# Side-chain replacements in a minibinder against a Clostridium helicase

The starting design is a helical minibinder of 92 residues that rests its third and fourth helices against a DEAD/DEAH box helicase from Clostridium, possibly a single domain of it.

Target: MNKYSSYSLKLINKISEAKEISYYELKKIFSKYEDEKDDKMNKKFDLDIELEKLEQKGLVAQEDGMIIFEGA

Starting design: MSVEEFFRRAREIKEELRAAIKRRDREAFDRILRELADLVRAAGPGDEVSEAMDEIIDLADEIEDEEMMELFLMQIIIRGIIRRRLRELAAQ

Predicted complex (target, then binder):
């Protein structure tokens, strides 16, 4: 099952550009998406879930509150 | 290039990508993504690129083809790397 969405891609876009970025800073940048709902009023975005997807693919790592790009 | 020219070209690319998604034309999709990389290089490190990219990335929600999604993911990563390099060069 494909687990990537526009949120996944926006997240990796920001992380790849930064190389290293704090979880706190990502939380701030992506806070605008936390309130978005689908047609059934379900939450559309969860930063922790999206980061886990990217980590499982090997594109990011988390160390001491920092998110590190590892895709190249 | 001017900001107006950049946004005009970005809108054209977005619609070309959407059409390739609807046709399930992987070859066209990949070619247009390379045109996007060229536009990002030409636009430089400015913030207007980030705004246009968010709009183009929204197209991911229209992709049902797993291979197209992988192509898009890789291109978004390449675009991020290009912008990091442009910002690094501008700081020298």
């Amino acid at each position: 099952m494909n687990k990537y969405s526009s949120y996944s891609l926006k997240l990796i876009n920001k992380i790849s550009e930064a190389k290293e970025i704090s979880y706190y800073e990502l939380k701030k940048i992506f806070s605008k998406y936390e309130d978005e709902k689908d047609d059934k009023m379900n939450k559309k975005f969860d930063l922790d879930i999206e980061l886990e997807k990217l980590e499982q693919k090997g594109l990011v790592a988390q160390e001491d509150g920092m998110i590190i790009f590892e895709g190249a | 290039m001017s900001v107006e020219e950049f946004f005009r070209r970005a809108r054209e690319i977005k619609e070309e990508l959407r059409a390739a998604i609807k046709r399930r034309d992987r070859e066209a999709f990949d070619r247009i993504l390379r045109e996007l990389a060229d536009l990002v290089r030409a636009a430089g490190p400015g913030d207007e690129v980030s705004e246009a990219m968010d709009e183009i990335i929204d197209l991911a929600d229209e992709i049902e083809d797993e291979e197209m999604m992988e192509l898009f993911l890789m291109q978004i990563i390449i675009r991020g790397i290009i912008r990091r390099r442009l910002r690094e060069l501008a700081a020298q």

On binder helix 3, I57 lies across target S6, L9, K10 and N13, while D61 hydrogen-bonds to target S6. On helix 4, nonpolar side chains cover target Y4, L9, I12, L59 and F69, and arginines gather around target E17.

All structures and binding effects here are computed, and none has been tested experimentally. Each step alters the running best, initially the starting design. Residues belong to the binder unless marked as the target's.

## Step 1: A60R/R87L

A60 sits against target S6, and R87 forms a salt bridge with target E17. Is the A60R/R87L variant predicted to bind more tightly than the running best?

Result: No, far less tightly. It has no reliable modelled pose, so its contacts are unknown. Arginine may crowd the alanine's site, and leucine cannot form a salt bridge.

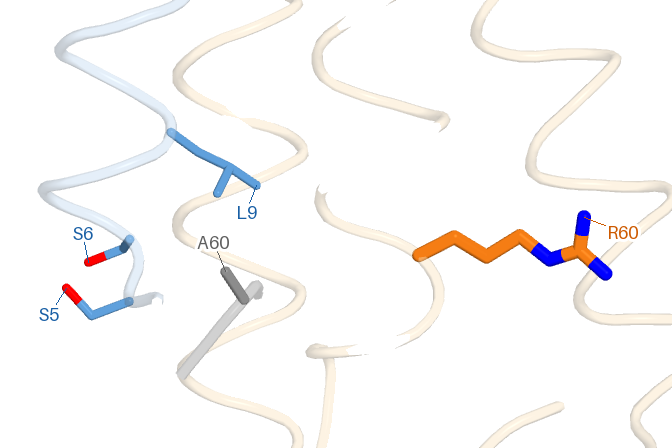
A60R overlaid on the earlier pose near target S5, S6 and L9, with the old side chain gray, the new one orange and target residues blue. Only one of the repeated predictions is pictured each time, with dashes for its possible hydrogen bonds; some don't hold up in repeat predictions, and the text doesn't count them.

## Step 2: A37E/S50D

Neither A37, on helix 2, nor S50, on helix 3, touches the target consistently. Would you keep A37E/S50D or drop it?

Result: Keep it; predicted binding improves, making it the running best. E37 stays out of contact, D50 lies near the like-charged target E17, and R83 loses its salt bridge to that glutamate. These contacts do not explain the gain.

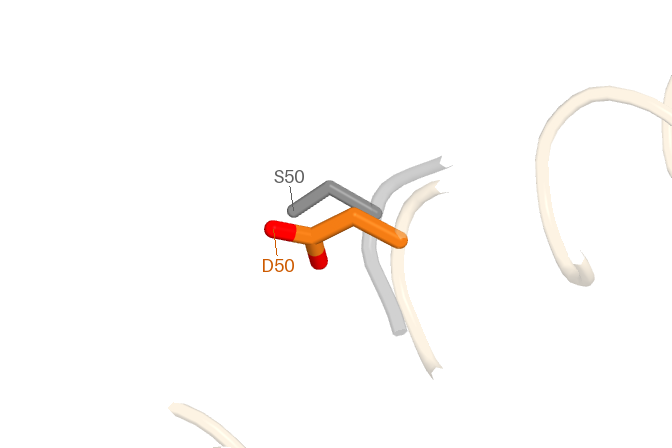
S50D, with no target residue near enough to draw.

## Step 3: I57Y/D61H

I57 covers target S6, L9, K10 and N13, while D61 hydrogen-bonds to target S6 and pairs with target K43. True or false: I57Y/D61H is predicted to bind less tightly than the running best.

Result: True, far less tightly. Y57 retains most of the packing and hydrogen-bonds to target N13, but H61 disengages. Losing the aspartate's bonds probably hurts, though tyrosine's bulk may contribute.

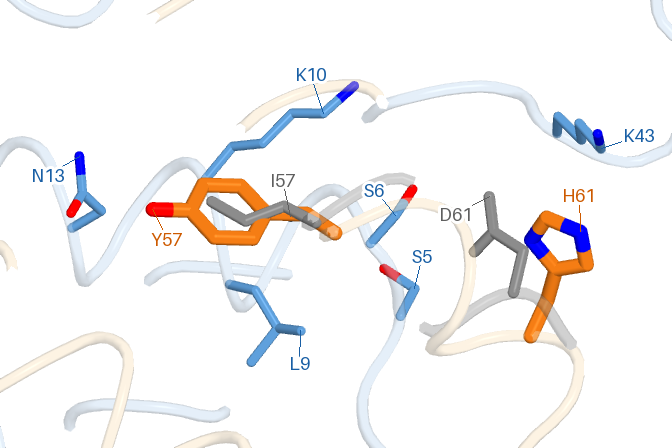
I57Y/D61H with target S5, S6, L9, K10, N13 and K43.

## Step 4: I76D/G80R

On helix 4, I76 rests on target L9 and N13, and G80 grazes target N13, S16 and E17. Does I76D/G80R bind more tightly in the model?

Result: No, much less tightly, and no convincing pose emerges. A carboxylate beside leucine and a long side chain in glycine's narrow space are both plausible causes.

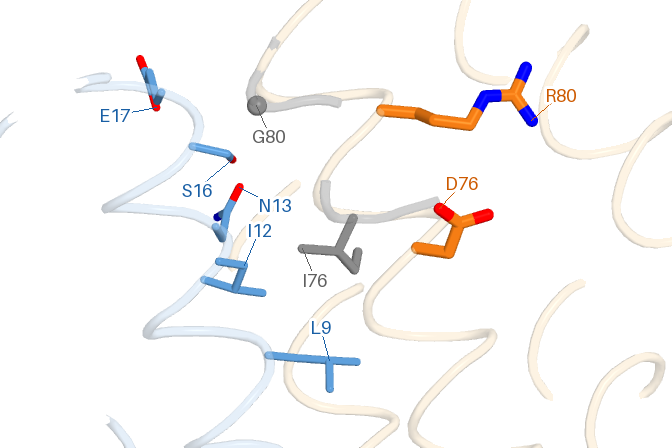
I76D/G80R overlaid on the earlier pose, with target L9, I12, N13, S16 and E17.

## Step 5: F7K/E70Q

F7, on helix 1, has no lasting target contact, while E70, on helix 4, forms a salt bridge with target K57. Would you keep F7K/E70Q or drop it?

Result: Keep it; computed binding improves, and it becomes the running best. K7 makes no steady contact, Q70 brushes target Y4, and D50 gains a salt bridge with target K14. That bridge may help, but neither replacement can be credited alone.

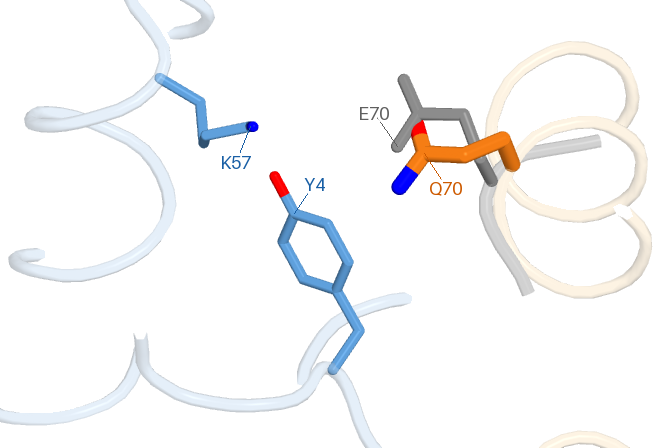
E70Q with target Y4 and K57.

## Step 6: I57S/R83H

I57 spans target S6, L9, K10 and N13, and R83, on helix 4, leans on target E17. True or false: I57S/R83H is expected to bind less tightly.

Result: True, by a wide margin. S57 reaches only target L9, H83 loses contact, and D50's salt bridge disappears. D54 gains bonds to target K10, apparently too little to offset the lost packing.

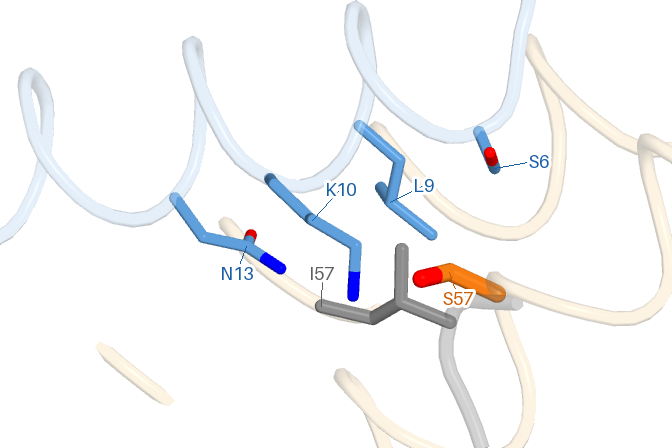
I57S with target S6, L9, K10 and N13.

## Step 7: I81E/R87E

Along helix 4, I81 touches target F69 and R87 pairs with target E17. Is I81E/R87E predicted to bind more tightly?

Result: No, less tightly. Neither glutamate holds a contact, and L73 and I77 lose some packing. Negative charge probably suits neither the aromatic ring nor the acidic partner.

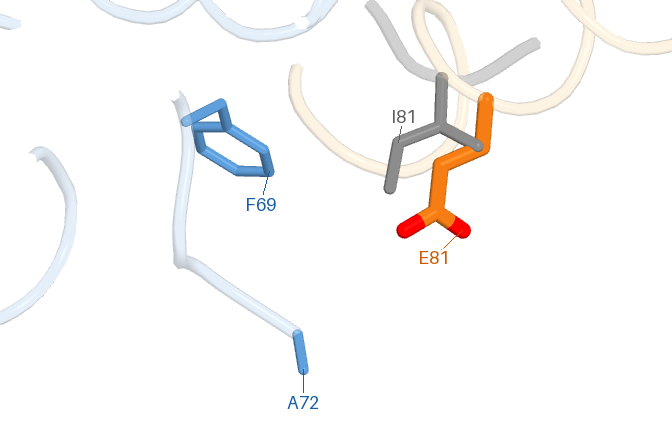
I81E with target F69 and A72.

## Step 8: D50F/D61E

D50 pairs with target K14, and D61 hydrogen-bonds to the backbone and side chain of target S6. Would you keep D50F/D61E or drop it?

Result: Drop it; modelled binding suffers badly. F50 only skims target K14, whereas E61 preserves the hydrogen bonds and reaches target M41. The lost salt bridge seems the likelier cause, although glutamate's extra length could also carry a cost.

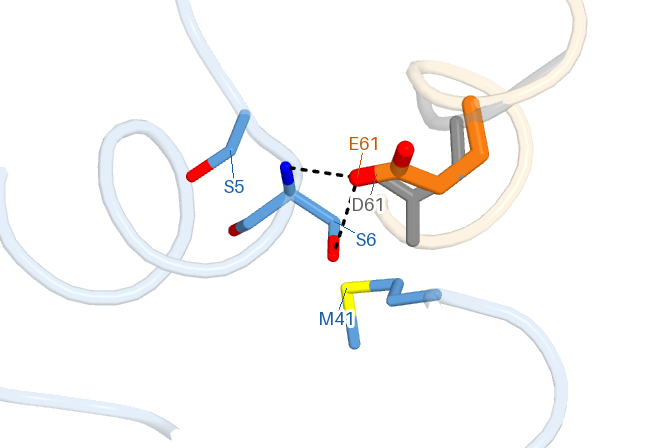
D61E with target S5, S6 and M41.

## Step 9: M69G/R84Y

On helix 4, M69 contacts target Y4, while R84 hydrogen-bonds to the backbone of target S16 and lies along target E17 and K19. True or false: M69G/R84Y is predicted to bind less tightly.

Result: True, much less tightly. G69 merely grazes target N2, and Y84 keeps the packing without the hydrogen bond. Both losses may matter, and glycine may also loosen the helix.

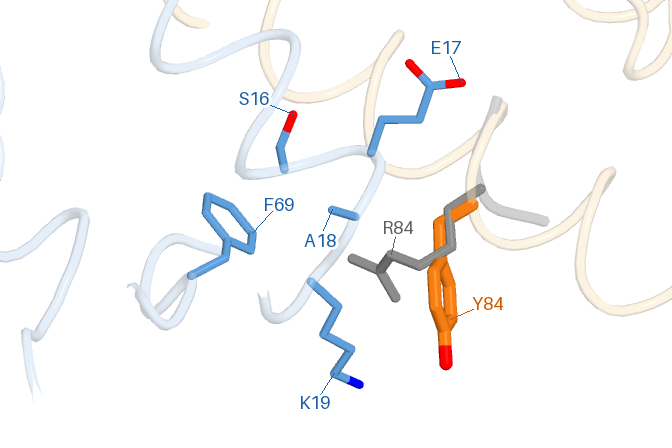
R84Y with target S16, E17, A18, K19 and F69.

## Step 10: I57E/I77D

I57 sits over target L9 and its neighbours, and I77, on helix 4, meets target I12, L59 and F69. Does I57E/I77D bind more tightly in the model?

Result: No, far less tightly, and the binder cannot be placed reliably. Burying carboxylates against nonpolar surface likely strips them of water with little in return.

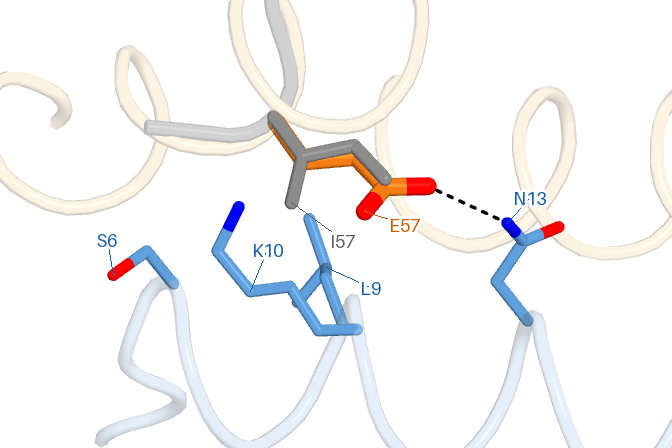
I57E with target S6, L9, K10 and N13.

## Step 11: I57M/G80H

I57 contacts target S6, L9, K10 and N13, while G80 scarcely reaches target N13, S16 and E17. Would you keep I57M/G80H or drop it?

Result: Drop it; predicted binding suffers. M57 misses target S6. H80 rests on target S16 and E17 and hydrogen-bonds to target N13, but R79 loses its bond there and D50 its salt bridge. The new contacts seem not to repay those lost.

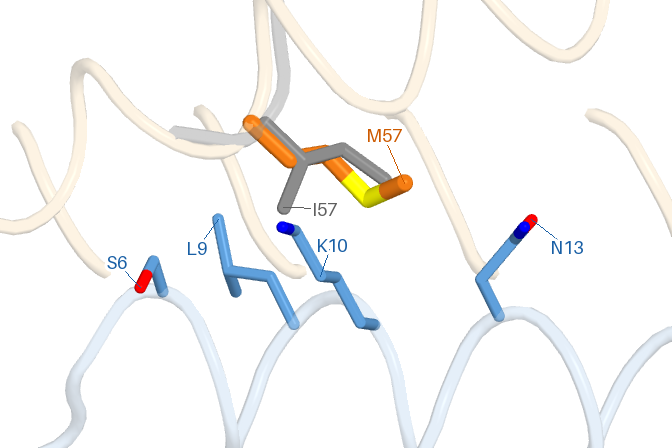
I57M with target S6, L9, K10 and N13.

## Step 12: D50S/R84S

D50 bridges to target K14, and R84 bonds to the backbone of target S16. True or false: D50S/R84S is expected to bind less tightly.

Result: True, far less tightly. S50 just brushes target E17. S84 still touches target E17 and K19, but its hydrogen bond moves to that glutamate's backbone. Although E88 now pairs with target K19, the short serines probably cannot replace the original bonds.

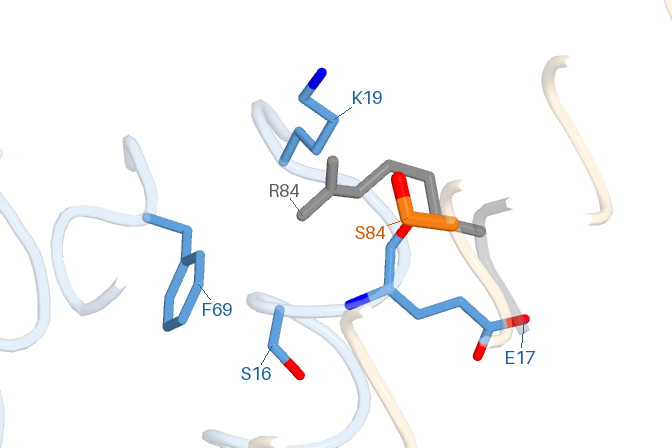
R84S with target S16, E17, K19 and F69.

## Step 13: R79M/R87K

On helix 4, R79 hydrogen-bonds to target N13 and R87 pairs with target E17. Is R79M/R87K predicted to bind more tightly?

Result: Yes, more tightly, and it becomes the running best. M79 has no steady contact, while K87 preserves the salt bridge. Elsewhere, D54 pairs with target K32 and M69 reaches target L9. Thinning the arginine cluster may ease repulsion within the helix, though the replacements are not tested separately.

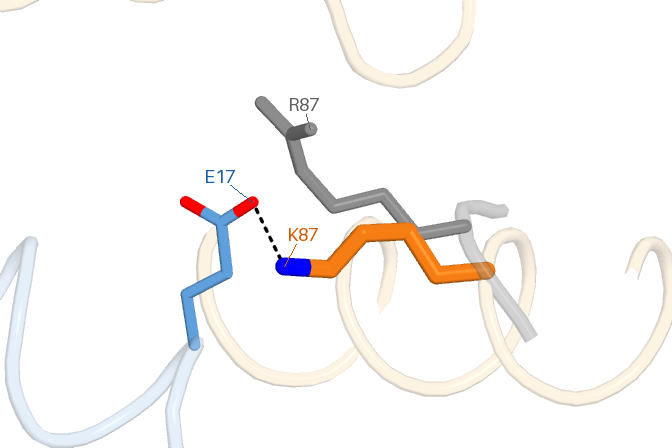
R87K with target E17.

## Step 14: I76M/R83K

I76 touches target L9 and N13, while R83 now hydrogen-bonds to target N13 and pairs with target E17. Would you keep I76M/R83K or drop it?

Result: Either way; computed binding hardly shifts, and the running best stays. M76 still covers target L9, with its backbone bonding to target N13, and K83 reproduces the arginine's contacts. Conserving nonpolar character and positive charge appears sufficient here.

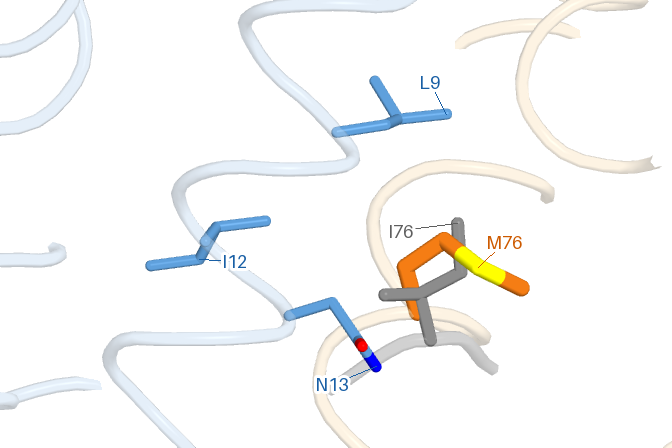
I76M with target L9, I12 and N13.

## Step 15: M69K/I77T

M69 lies against target Y4 and L9, and I77 against target I12 and F69. True or false: M69K/I77T is predicted to bind less tightly.

Result: True, by a large margin. K69 and T77 gain backbone hydrogen bonds with target Y4 and S16, respectively, but release target L9 and I12. Polar bonds seem a poor exchange for this nonpolar packing.

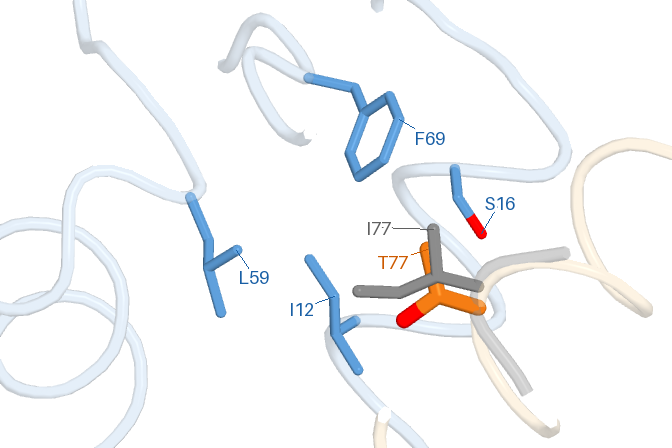
I77T with target I12, S16, L59 and F69.

## Step 16: D61M/R83K

D61 hydrogen-bonds to target S6, and R83 engages target N13 and E17. Does D61M/R83K bind more tightly in the model?

Result: No, less tightly. K83 keeps the arginine's contacts, while M61 trades the hydrogen bonds for contact with target M41. Since R83K also appears in the neutral step 14, D61M is the likelier cause.

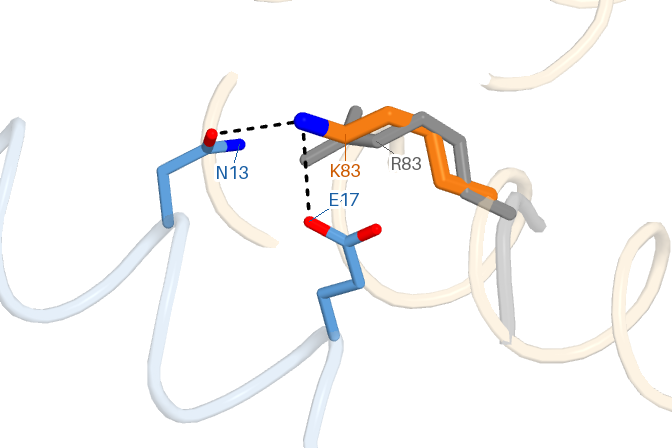
R83K with target N13 and E17.

## Step 17: A60L/R84K

A60 abuts target S6, while R84 bonds to the backbone of target S16 and rests on target E17 and K19. Would you keep A60L/R84K or drop it?

Result: Drop it; predicted binding suffers greatly, with no dependable pose. Leucine may crowd position 60, as arginine may in step 1, or lysine may fail to reproduce R84's bond.

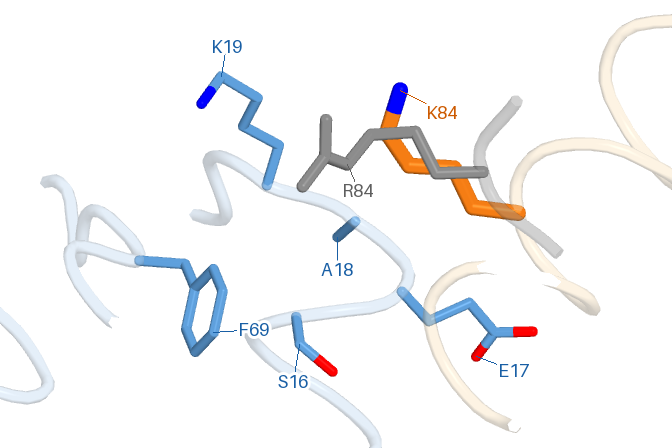
R84K with target S16, E17, A18, K19 and F69.

## The overall best design

The best design comes from step 13 and carries F7K/A37E/S50D/E70Q/R79M/R87K. Its interface is modelled with confidence, and it is predicted to bind far more tightly than the starting design.

Final sequence: MSVEEFKRRAREIKEELRAAIKRRDREAFDRILRELEDLVRAAGPGDEVDEAMDEIIDLADEIEDEEMMQLFLMQIIIMGIIRRRLKELAAQ

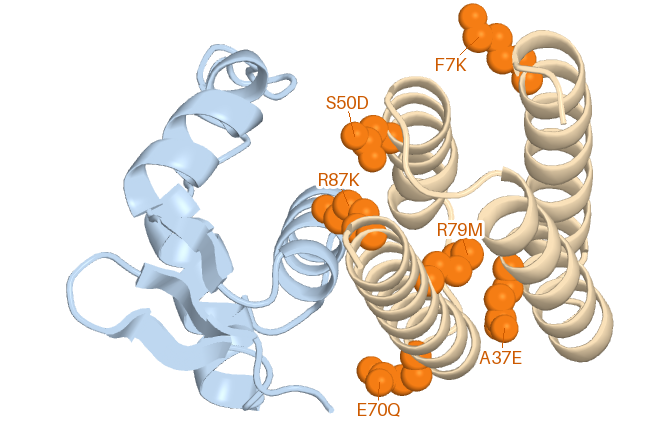
The final complex, with the target pale blue, the binder pale orange and side chains that differ from the start as orange spheres.

## What this target wants from a binder

Because the replacements come in pairs, preferences at single positions are inferences. The predictions favor a nonpolar face made of I57, M69, F72, L73, I76, I77 and I81, covering target Y4, L9, I12, L59 and F69. Methionine appears acceptable at 76, while 60 and 80 seem best kept small.

Around that face, they favor aspartate at 61 for target S6, and acidic side chains at 50, 54 and 58 for target K14, K32 and K10. Arginine at 84 suits the backbone of target S16, and arginine or lysine at 83 and 87 suits target E17. Position 79 need not be charged.

The predictions disfavor charging or shrinking the nonpolar face, adding bulk where the helices approach the target closely, and giving up the hydrogen bonds to target S6.